Antibody Fv mutations at a thioredoxin surface

A tryptophan at the end of a helix marks this site on thioredoxin, followed by a loop of valine, leucine and methionine and flanked by glutamates. The binder is an antibody Fv. Every structure and every conclusion about binding here comes from computation rather than measurement.

Target: MIIRVFGMGCKKCTETYENVKKALEELEINAEIKKIMDLNEISEWVLMTPAVSFDDDIIFEGKVPSILEVKKELEMYLKR

Starting design: VH: EVQLQESGPSLVKPSQTLSLTCSVTGVDEDDNEYNWIRKFPGNKFEYMGYILYNGEIYYNPSLKSRISFTRDTSKNQFYLKLNSVTTEDTATYYCAIIRGAIWGAGTTVTVSS VL: DVVMTQSPVSLPVSLGDQASISCRSSQSVVNKYGKTWLHWFLQKPGQSPKLLIYKVSNRMSGVPDRFSGSGSGTDFTFKISRVEAEDLGVYFCFQNGKPPSTFGGGTKLEIK

Here is the predicted structure of the unmutated complex.
Amino acid sequence: MIIRVFGMGCKKCTETYENVKKALEELEINAEIKKIMDLNEISEWVLMTPAVSFDDDIIFEGKVPSILEVKKELEMYLKR
Amino acid sequence: EVQLQESGPSLVKPSQTLSLTCSVTGVDEDDNEYNWIRKFPGNKFEYMGYILYNGEIYYNPSLKSRISFTRDTSKNQFYLKLNSVTTEDTATYYCAIIRGAIWGAGTTVTVSS
Amino acid sequence: DVVMTQSPVSLPVSLGDQASISCRSSQSVVNKYGKTWLHWFLQKPGQSPKLLIYKVSNRMSGVPDRFSGSGSGTDFTFKISRVEAEDLGVYFCFQNGKPPSTFGGGTKLEIK
């Protein structure tokens, strides 16, 4: 699976990336994490940053998700 | 918390240049898109454009010949200049970080002889 | 430019009533990834605009669930299930999917 973290490199966006990375480590999930930092590309996906997609689904938008929130959403997503 | 405040003259004469300042305070969000938006009498909004923290700019084509944006990142200030104003430029002017859902309080500018 | 047409211009209601506001766009605001760039915000007198609903139906954090948005294509609807006094003001739809971004003309929600 591909996970995208959207944002132009702000403090909140960096924290979001680290929380996603930590959640994947704790669940032992292999996934590619892409940082999407170009405004034109961000604008195709989300209104607000930071944001996170699992594959093409926007899971978090306009918030820094906690490690626990990311883990819960990963578990739900993988059951589908 | 990031806050935005517009400042500048409340009255400008026709044919002059309108100059406004957007001042940013609070926790640093230095990779933001700073938007200028105005609201005319009668509840009509117009999107004027943006400047990025890195200096990249978009102008609404309707204003492109008259408008310019600049910035002073050391002061966290973003500037609007609108040349050759007419009474049709009378509006409340806002700066906004749309991607953070943050708007300034607005500043009302009247263009009158 | 994409023209956003709101109706009604004025919406008098009693407290507790449902309110419904329409917004139509002159072009699709759906991008190639199926994301629909239609948003709703409220401006109360003397206050800054407040985003309520983004991308058609997503509520902002802290926005009560009595507020909802729906629609597809070029036709969009904003609803308040039970109007409260703090809901008064002017509601606007807004698109930022096709530059330049454009706004609806507003709907004034008022208590009769």

Numbering is sequential along each chain. H: and L: mark the binder's heavy and light chains, and unprefixed residues are the target's. Each mutant is compared with the parent sequence, the best design so far.

Following L:N31R + L:H39Y, predicted binding is sharply reduced. In the parent, L:Asn31 in CDR-L1 hydrogen-bonds to Glu44, including its backbone, and framework L:His39 lies against Leu47. The mutant has no reliable pose. Both replacements are larger, so crowding is plausible.

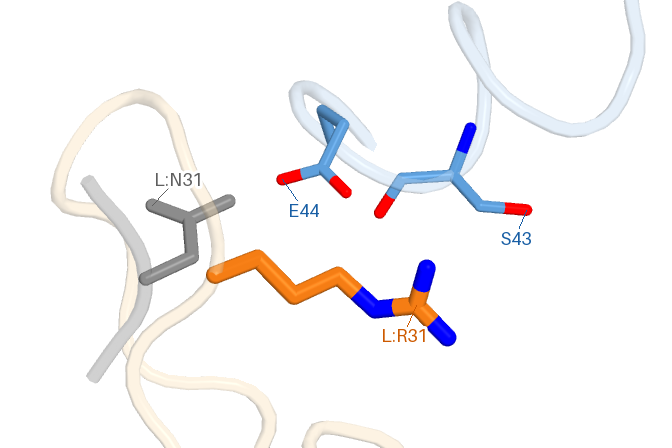
L:N31R near Ser43 and Glu44, with the mutant overlaid on the parent's pose and the old side chain gray, the new orange and target residues blue. The close-ups each come from a single predicted structure, whose polar contacts are dashed; the text follows the consensus of the predictions, so the two can differ.

Following H:Y53I + H:I98F, the binder is expected to bind more tightly, and both mutations are kept. In CDR-H3, H:Ile98 only grazes Leu47, whereas phenylalanine rests on Leu47 and Met48, a plausible nonpolar match. In CDR-H2, H:Ile53 brushes Met8 and Leu39 where tyrosine made no lasting contact. The gain comes despite H:Arg99 losing Leu39 and its Leu47 backbone bond, and L:His39 losing Leu47.

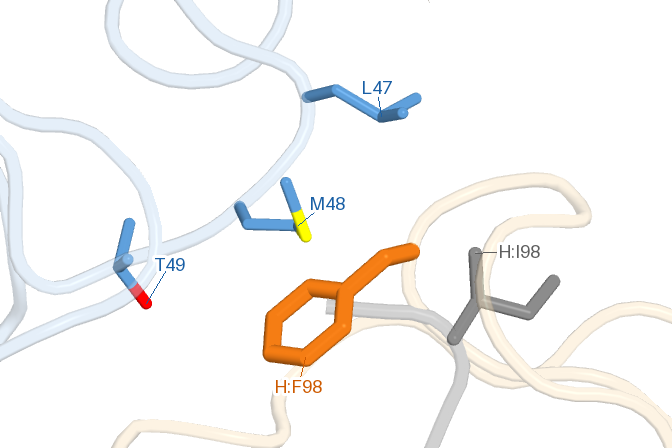
H:I98F beside Leu47, Met48 and Thr49.

With the parent sequence as baseline, H:E33S + H:A101L lowers predicted affinity. Serine loses the faint contact of H:Glu33, in CDR-H1, with Ser43. H:Ala101 in CDR-H3 meets Leu47 and Met48, but leucine keeps only Leu47, and L:Tyr54 leaves Glu61. Space here may be limited.

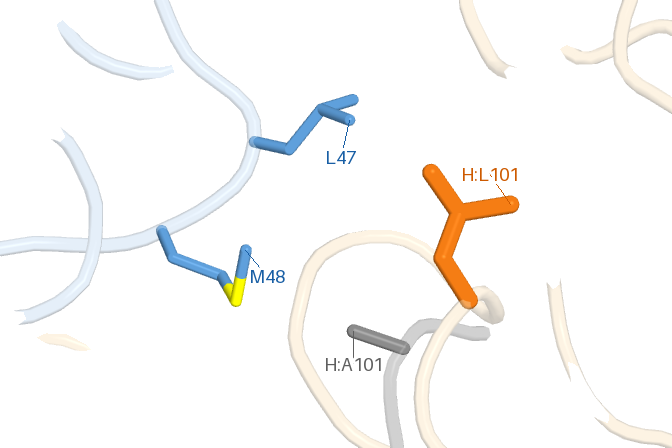
H:A101L beside Leu47 and Met48.

Following H:E29I + H:F98L, modelled binding is reduced. Isoleucine loses the CDR-H1 contact of H:Glu29 with Cys10, and H:Leu98 merely skims Leu47, where the ring covered Leu47 and Met48. Either loss could matter.

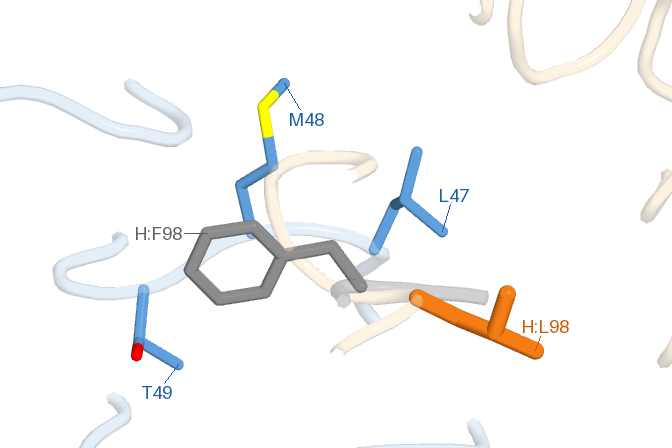
H:F98L beside Leu47, Met48 and Thr49.

Following H:D28E + L:Y54Q, the binder is predicted to bind about as tightly as the parent, which stays. H:Asp28 in CDR-H1 grazes Cys10 and Lys12, while the longer glutamate forms a salt bridge with Lys12. In CDR-L2, glutamine keeps the tyrosine's Leu47 contact and hydrogen-bonds to Glu61 but gives up Met48. Polar gains may offset lost packing.

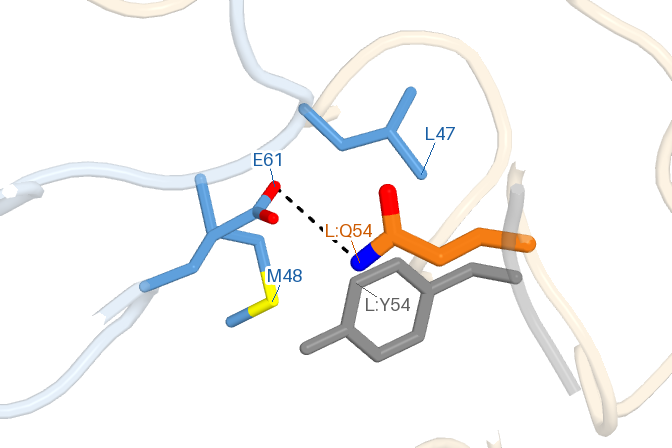
L:Y54Q beside Leu47, Met48 and Glu61.

Against the parent, H:I53L + L:K35D greatly lowers computed affinity, leaving no dependable pose. H:Ile53 touches Met8 and Leu39 only lightly, but L:Lys35 in CDR-L1 lies on Trp45 and Ile58 and hydrogen-bonds to the Asp56 backbone. A short carboxylate probably suits this greasy, acid-flanked patch poorly.

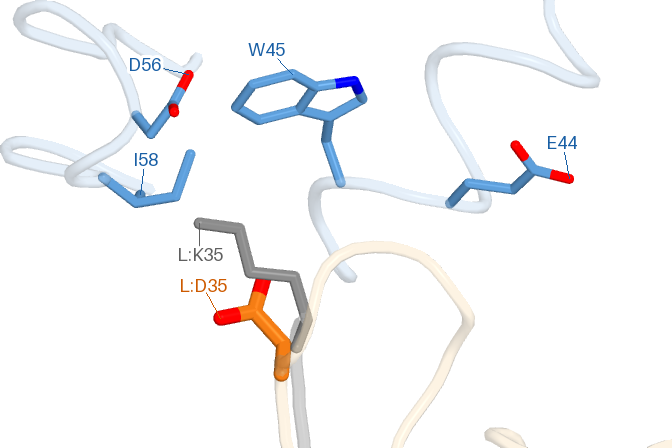
L:K35D near Glu44, Trp45, Asp56 and Ile58.

Following H:F98I + H:R99H, predicted binding weakens. Isoleucine keeps Met48 but not Leu47. H:Arg99 in CDR-H3 rests on Ser43 and bonds to its backbone; histidine settles on Leu47 instead, perhaps lacking the reach. L:Asn31 also loses a bond to Glu44.

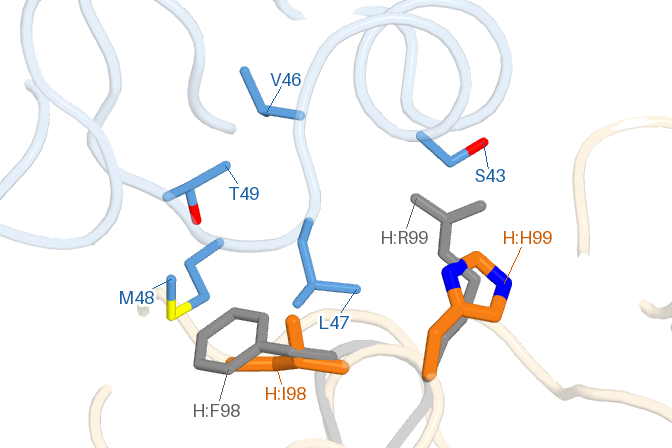
H:F98I + H:R99H near Ser43 and the Val46 to Thr49 loop.

Following H:F98L + H:R99I, the binder is expected to bind far less tightly, and no pose is trustworthy. This removes both the ring on Leu47 and Met48 and the hydrogen-bond donor to Ser43. H:F98L retained a pose in an earlier mutant, suggesting that losing arginine adds to the damage.

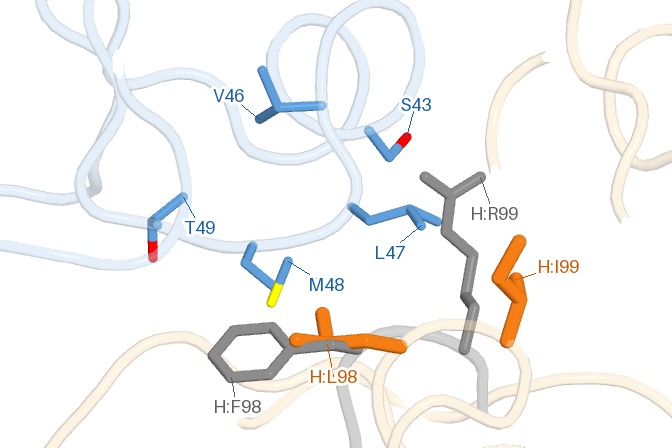
H:F98L + H:R99I near Ser43 and the Val46 to Thr49 loop.

Relative to the parent, H:D30Y + L:W37N lowers predicted affinity. Framework L:Trp37 spans Ser43 through Leu47, whereas asparagine offers only a bond to the Ser43 backbone. H:Asp30 in CDR-H1 brushes Met8 and Cys10, and tyrosine just Cys10. L:Asn31 loses a Glu44 bond. New packing of H:Leu52 on Met8 and L:Lys35 on Glu44 apparently cannot compensate.

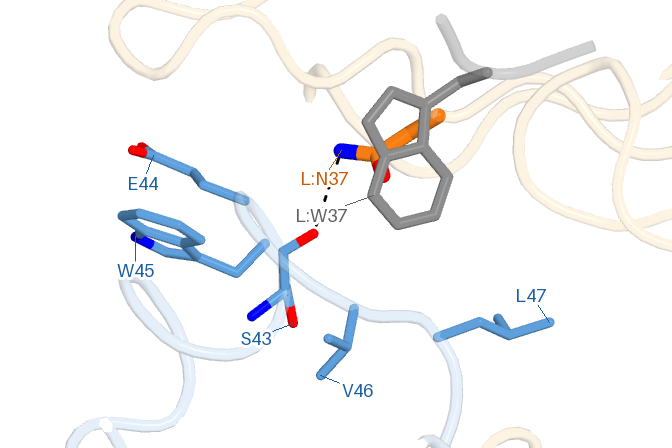
L:W37N along Ser43 to Leu47.

Following H:E33N + L:K35I, predicted binding is greatly enhanced, and both mutations carry forward. L:Ile35 keeps Trp45 while shedding the lysine's Ile58 and Asp56 contacts. H:Asn33 loses the light Ser43 contact, and H:Asp28 gains a bond to the Lys12 backbone. Isoleucine may suit the indole better, or removing the glutamate's charge may help; the contacts do not settle it.

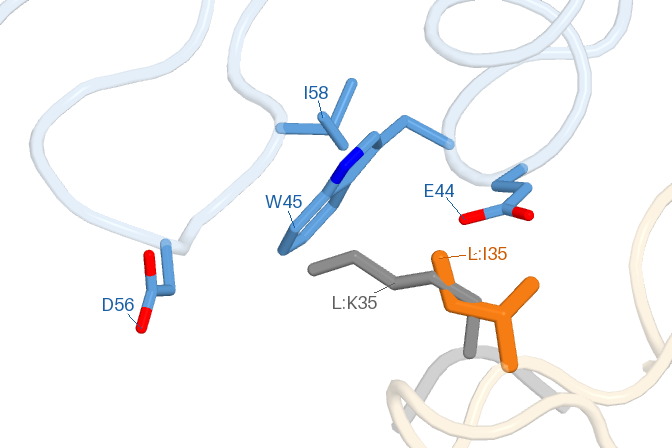
L:K35I near Glu44, Trp45, Asp56 and Ile58.

Following H:N32P + H:R99I, the binder is predicted to bind much less tightly. Proline loses the Met8 contact of H:Asn32 and may distort CDR-H1, where H:Asp28 loses its Lys12 bond. H:Ile99 lies on Leu47 and cannot replace the arginine's hydrogen bond to Ser43.

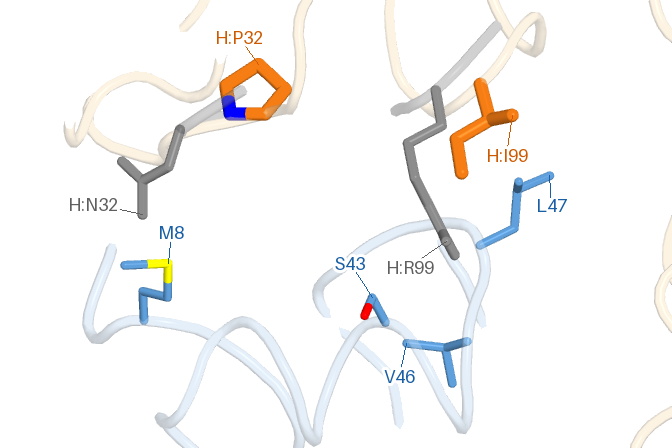
H:N32P + H:R99I near Met8, Ser43, Val46 and Leu47.

With the parent as baseline, L:K55H + L:M60L sharply lowers modelled affinity. L:Lys55 in CDR-L2 bonds to the Trp45 backbone and forms a salt bridge with Glu61. The shorter, mostly neutral histidine does neither, the likelier cause since framework L:Leu60 keeps the methionine's Met48 contact. H:Asp28 loses its Lys12 bond, while H:Ile53 gains packing on Met8 and H:Glu56 a bond to Asn40.

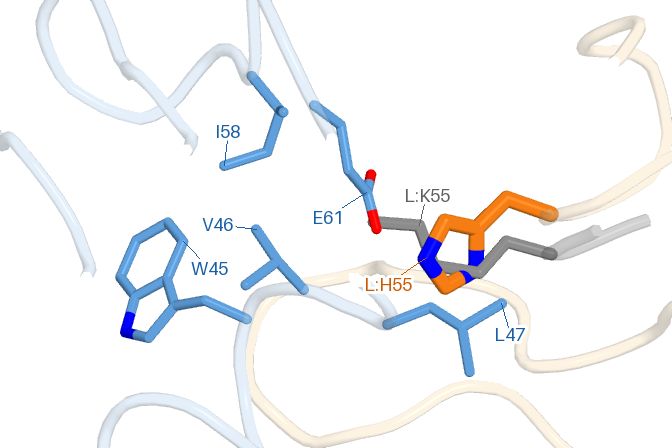
L:K55H near Trp45, Val46, Leu47, Ile58 and Glu61.

Following H:D30T + L:W37M, computed binding is greatly reduced, with no reliable pose. In this parent H:Asp30 contacts Cys10, Cys13 and Thr49, and L:Trp37 still covers Ser43 through Leu47. Flexible methionine is probably a poor substitute for the broad indole, though threonine may contribute.

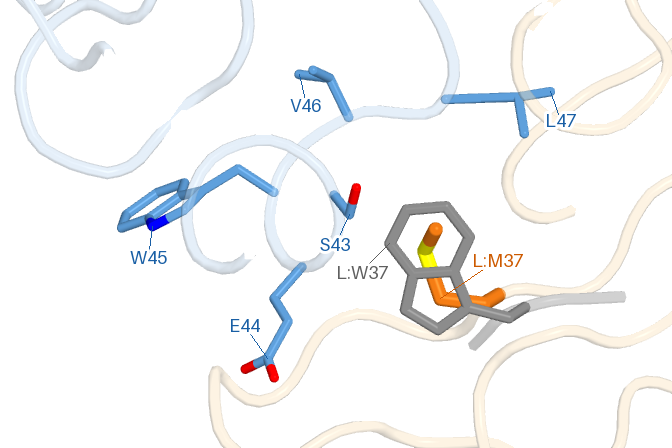
L:W37M along Ser43 to Leu47.

Following L:Y33F + L:N96S, the binder is expected to bind less tightly. In CDR-L1, phenylalanine preserves the packing on Glu44 and Trp45 but lacks the hydroxyl that bonds to Glu44. In CDR-L3, serine loses the asparagine's slight contact with Leu47. The missing hydrogen bond seems the likelier cost.

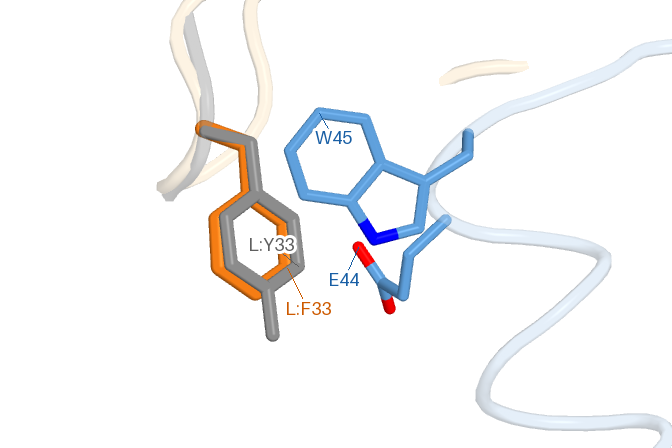
L:Y33F beside Glu44 and Trp45.

Against the parent, L:G97L + L:K98R raises predicted affinity, and both mutations are adopted. Neither CDR-L3 position holds a steady target contact before or after, and H:Asp28 loses its Cys10 contact and Lys12 bond. The contacts do not explain the gain; a change in loop shape is one possibility.

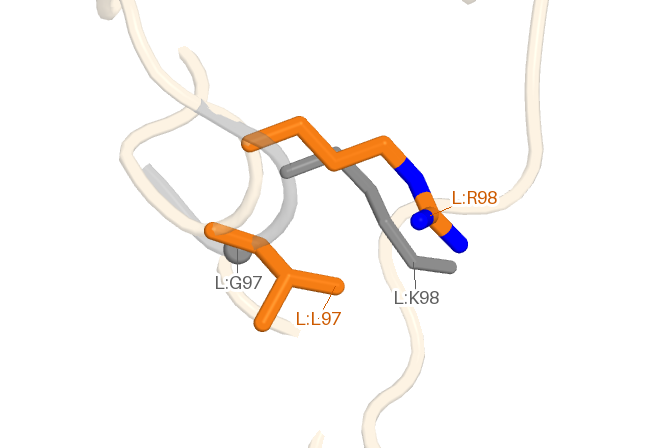
L:G97L + L:K98R, with no target residue close enough to draw.

Following H:A101P + L:Y54F, predicted binding falls steeply. L:Phe54 keeps the tyrosine's contacts with Leu47, Met48 and Glu61. Proline only grazes Met48, where alanine met both Leu47 and Met48. H:Phe98 also loses Met48 and Thr49, and H:Arg99 its Ser43 bond, suggesting that proline reshapes CDR-H3.

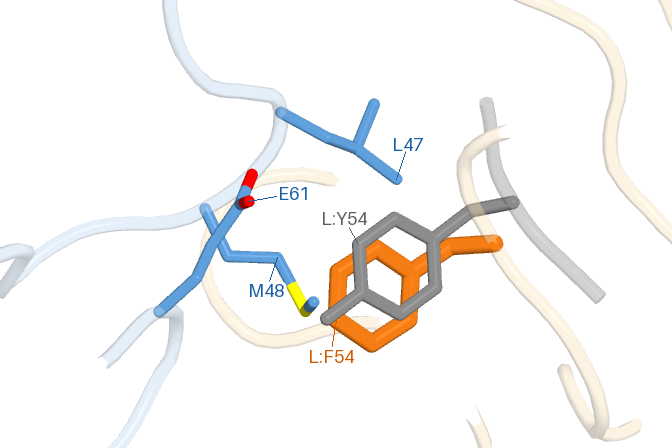
L:Y54F beside Leu47, Met48 and Glu61.

Following H:D28N + L:W37S, the binder is predicted to bind far less tightly and has no credible pose. Asparagine removes the charge with which H:Asp28 now pairs with Lys11, and serine is presumably too small to cover Ser43 through Leu47. Every mutant lacking L:Trp37 fares worse, although each carries another mutation.

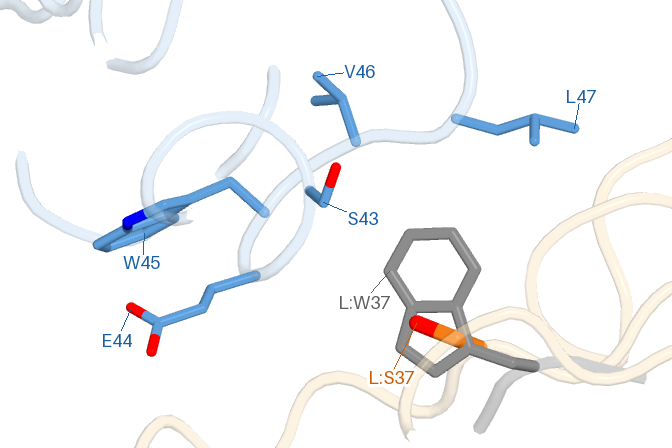
L:W37S along Ser43 to Leu47.

Relative to the parent, H:D31N + L:K32H leaves modelled affinity near baseline, so the parent stays. Asparagine loses the CDR-H1 contact with Cys10, and histidine reduces the CDR-L1 salt bridge with Glu44 to a light touch. H:Phe98 loses Thr49, but H:Asp30 gains Cys10 and H:Asn32 gains Leu39, perhaps compensating.

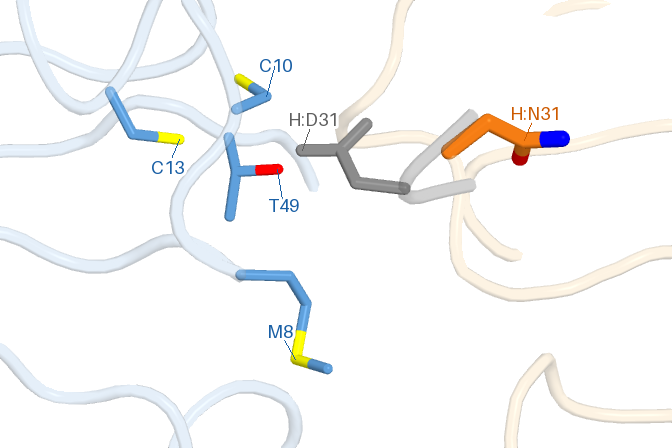
H:D31N near Met8, Cys10, Cys13 and Thr49.

The best design carries H:E33N + H:Y53I + H:I98F + L:K35I + L:G97L + L:K98R. It is predicted to bind far better than the starting design, with a confidently modelled interface.

Final design: VH: EVQLQESGPSLVKPSQTLSLTCSVTGVDEDDNNYNWIRKFPGNKFEYMGYILINGEIYYNPSLKSRISFTRDTSKNQFYLKLNSVTTEDTATYYCAIFRGAIWGAGTTVTVSS VL: DVVMTQSPVSLPVSLGDQASISCRSSQSVVNKYGITWLHWFLQKPGQSPKLLIYKVSNRMSGVPDRFSGSGSGTDFTFKISRVEAEDLGVYFCFQNLRPPSTFGGGTKLEIK

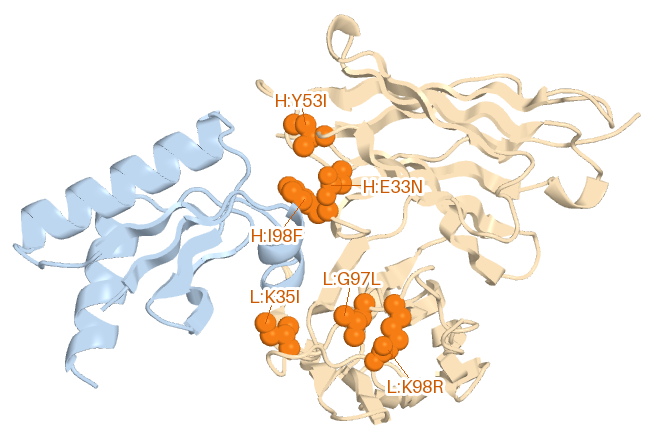
The final complex, with the target pale blue, the binder pale orange and side chains that differ from the start as orange spheres.

The predictions favor broad nonpolar coverage from Ser43 to Met48: tryptophan at L:37, phenylalanine at H:98, a small alanine at H:101 and isoleucine at L:35 against Trp45. Around that patch, they favor long basic side chains, with H:Arg99 reaching the Ser43 backbone and L:Lys55 reaching Glu61 and the Trp45 backbone, along with L:Asn31 and L:Tyr33 at Glu44. CDR-H2 covers Leu39, and acidic CDR-H1 residues meet Cys10 and Lys11 through more changeable contacts.

They disfavor shrinking L:Trp37 or H:Phe98, replacing H:Arg99 or L:Lys55, an acid at L:35, and proline at H:32 or H:101. Because mutations come in pairs throughout, each single-position preference remains an inference.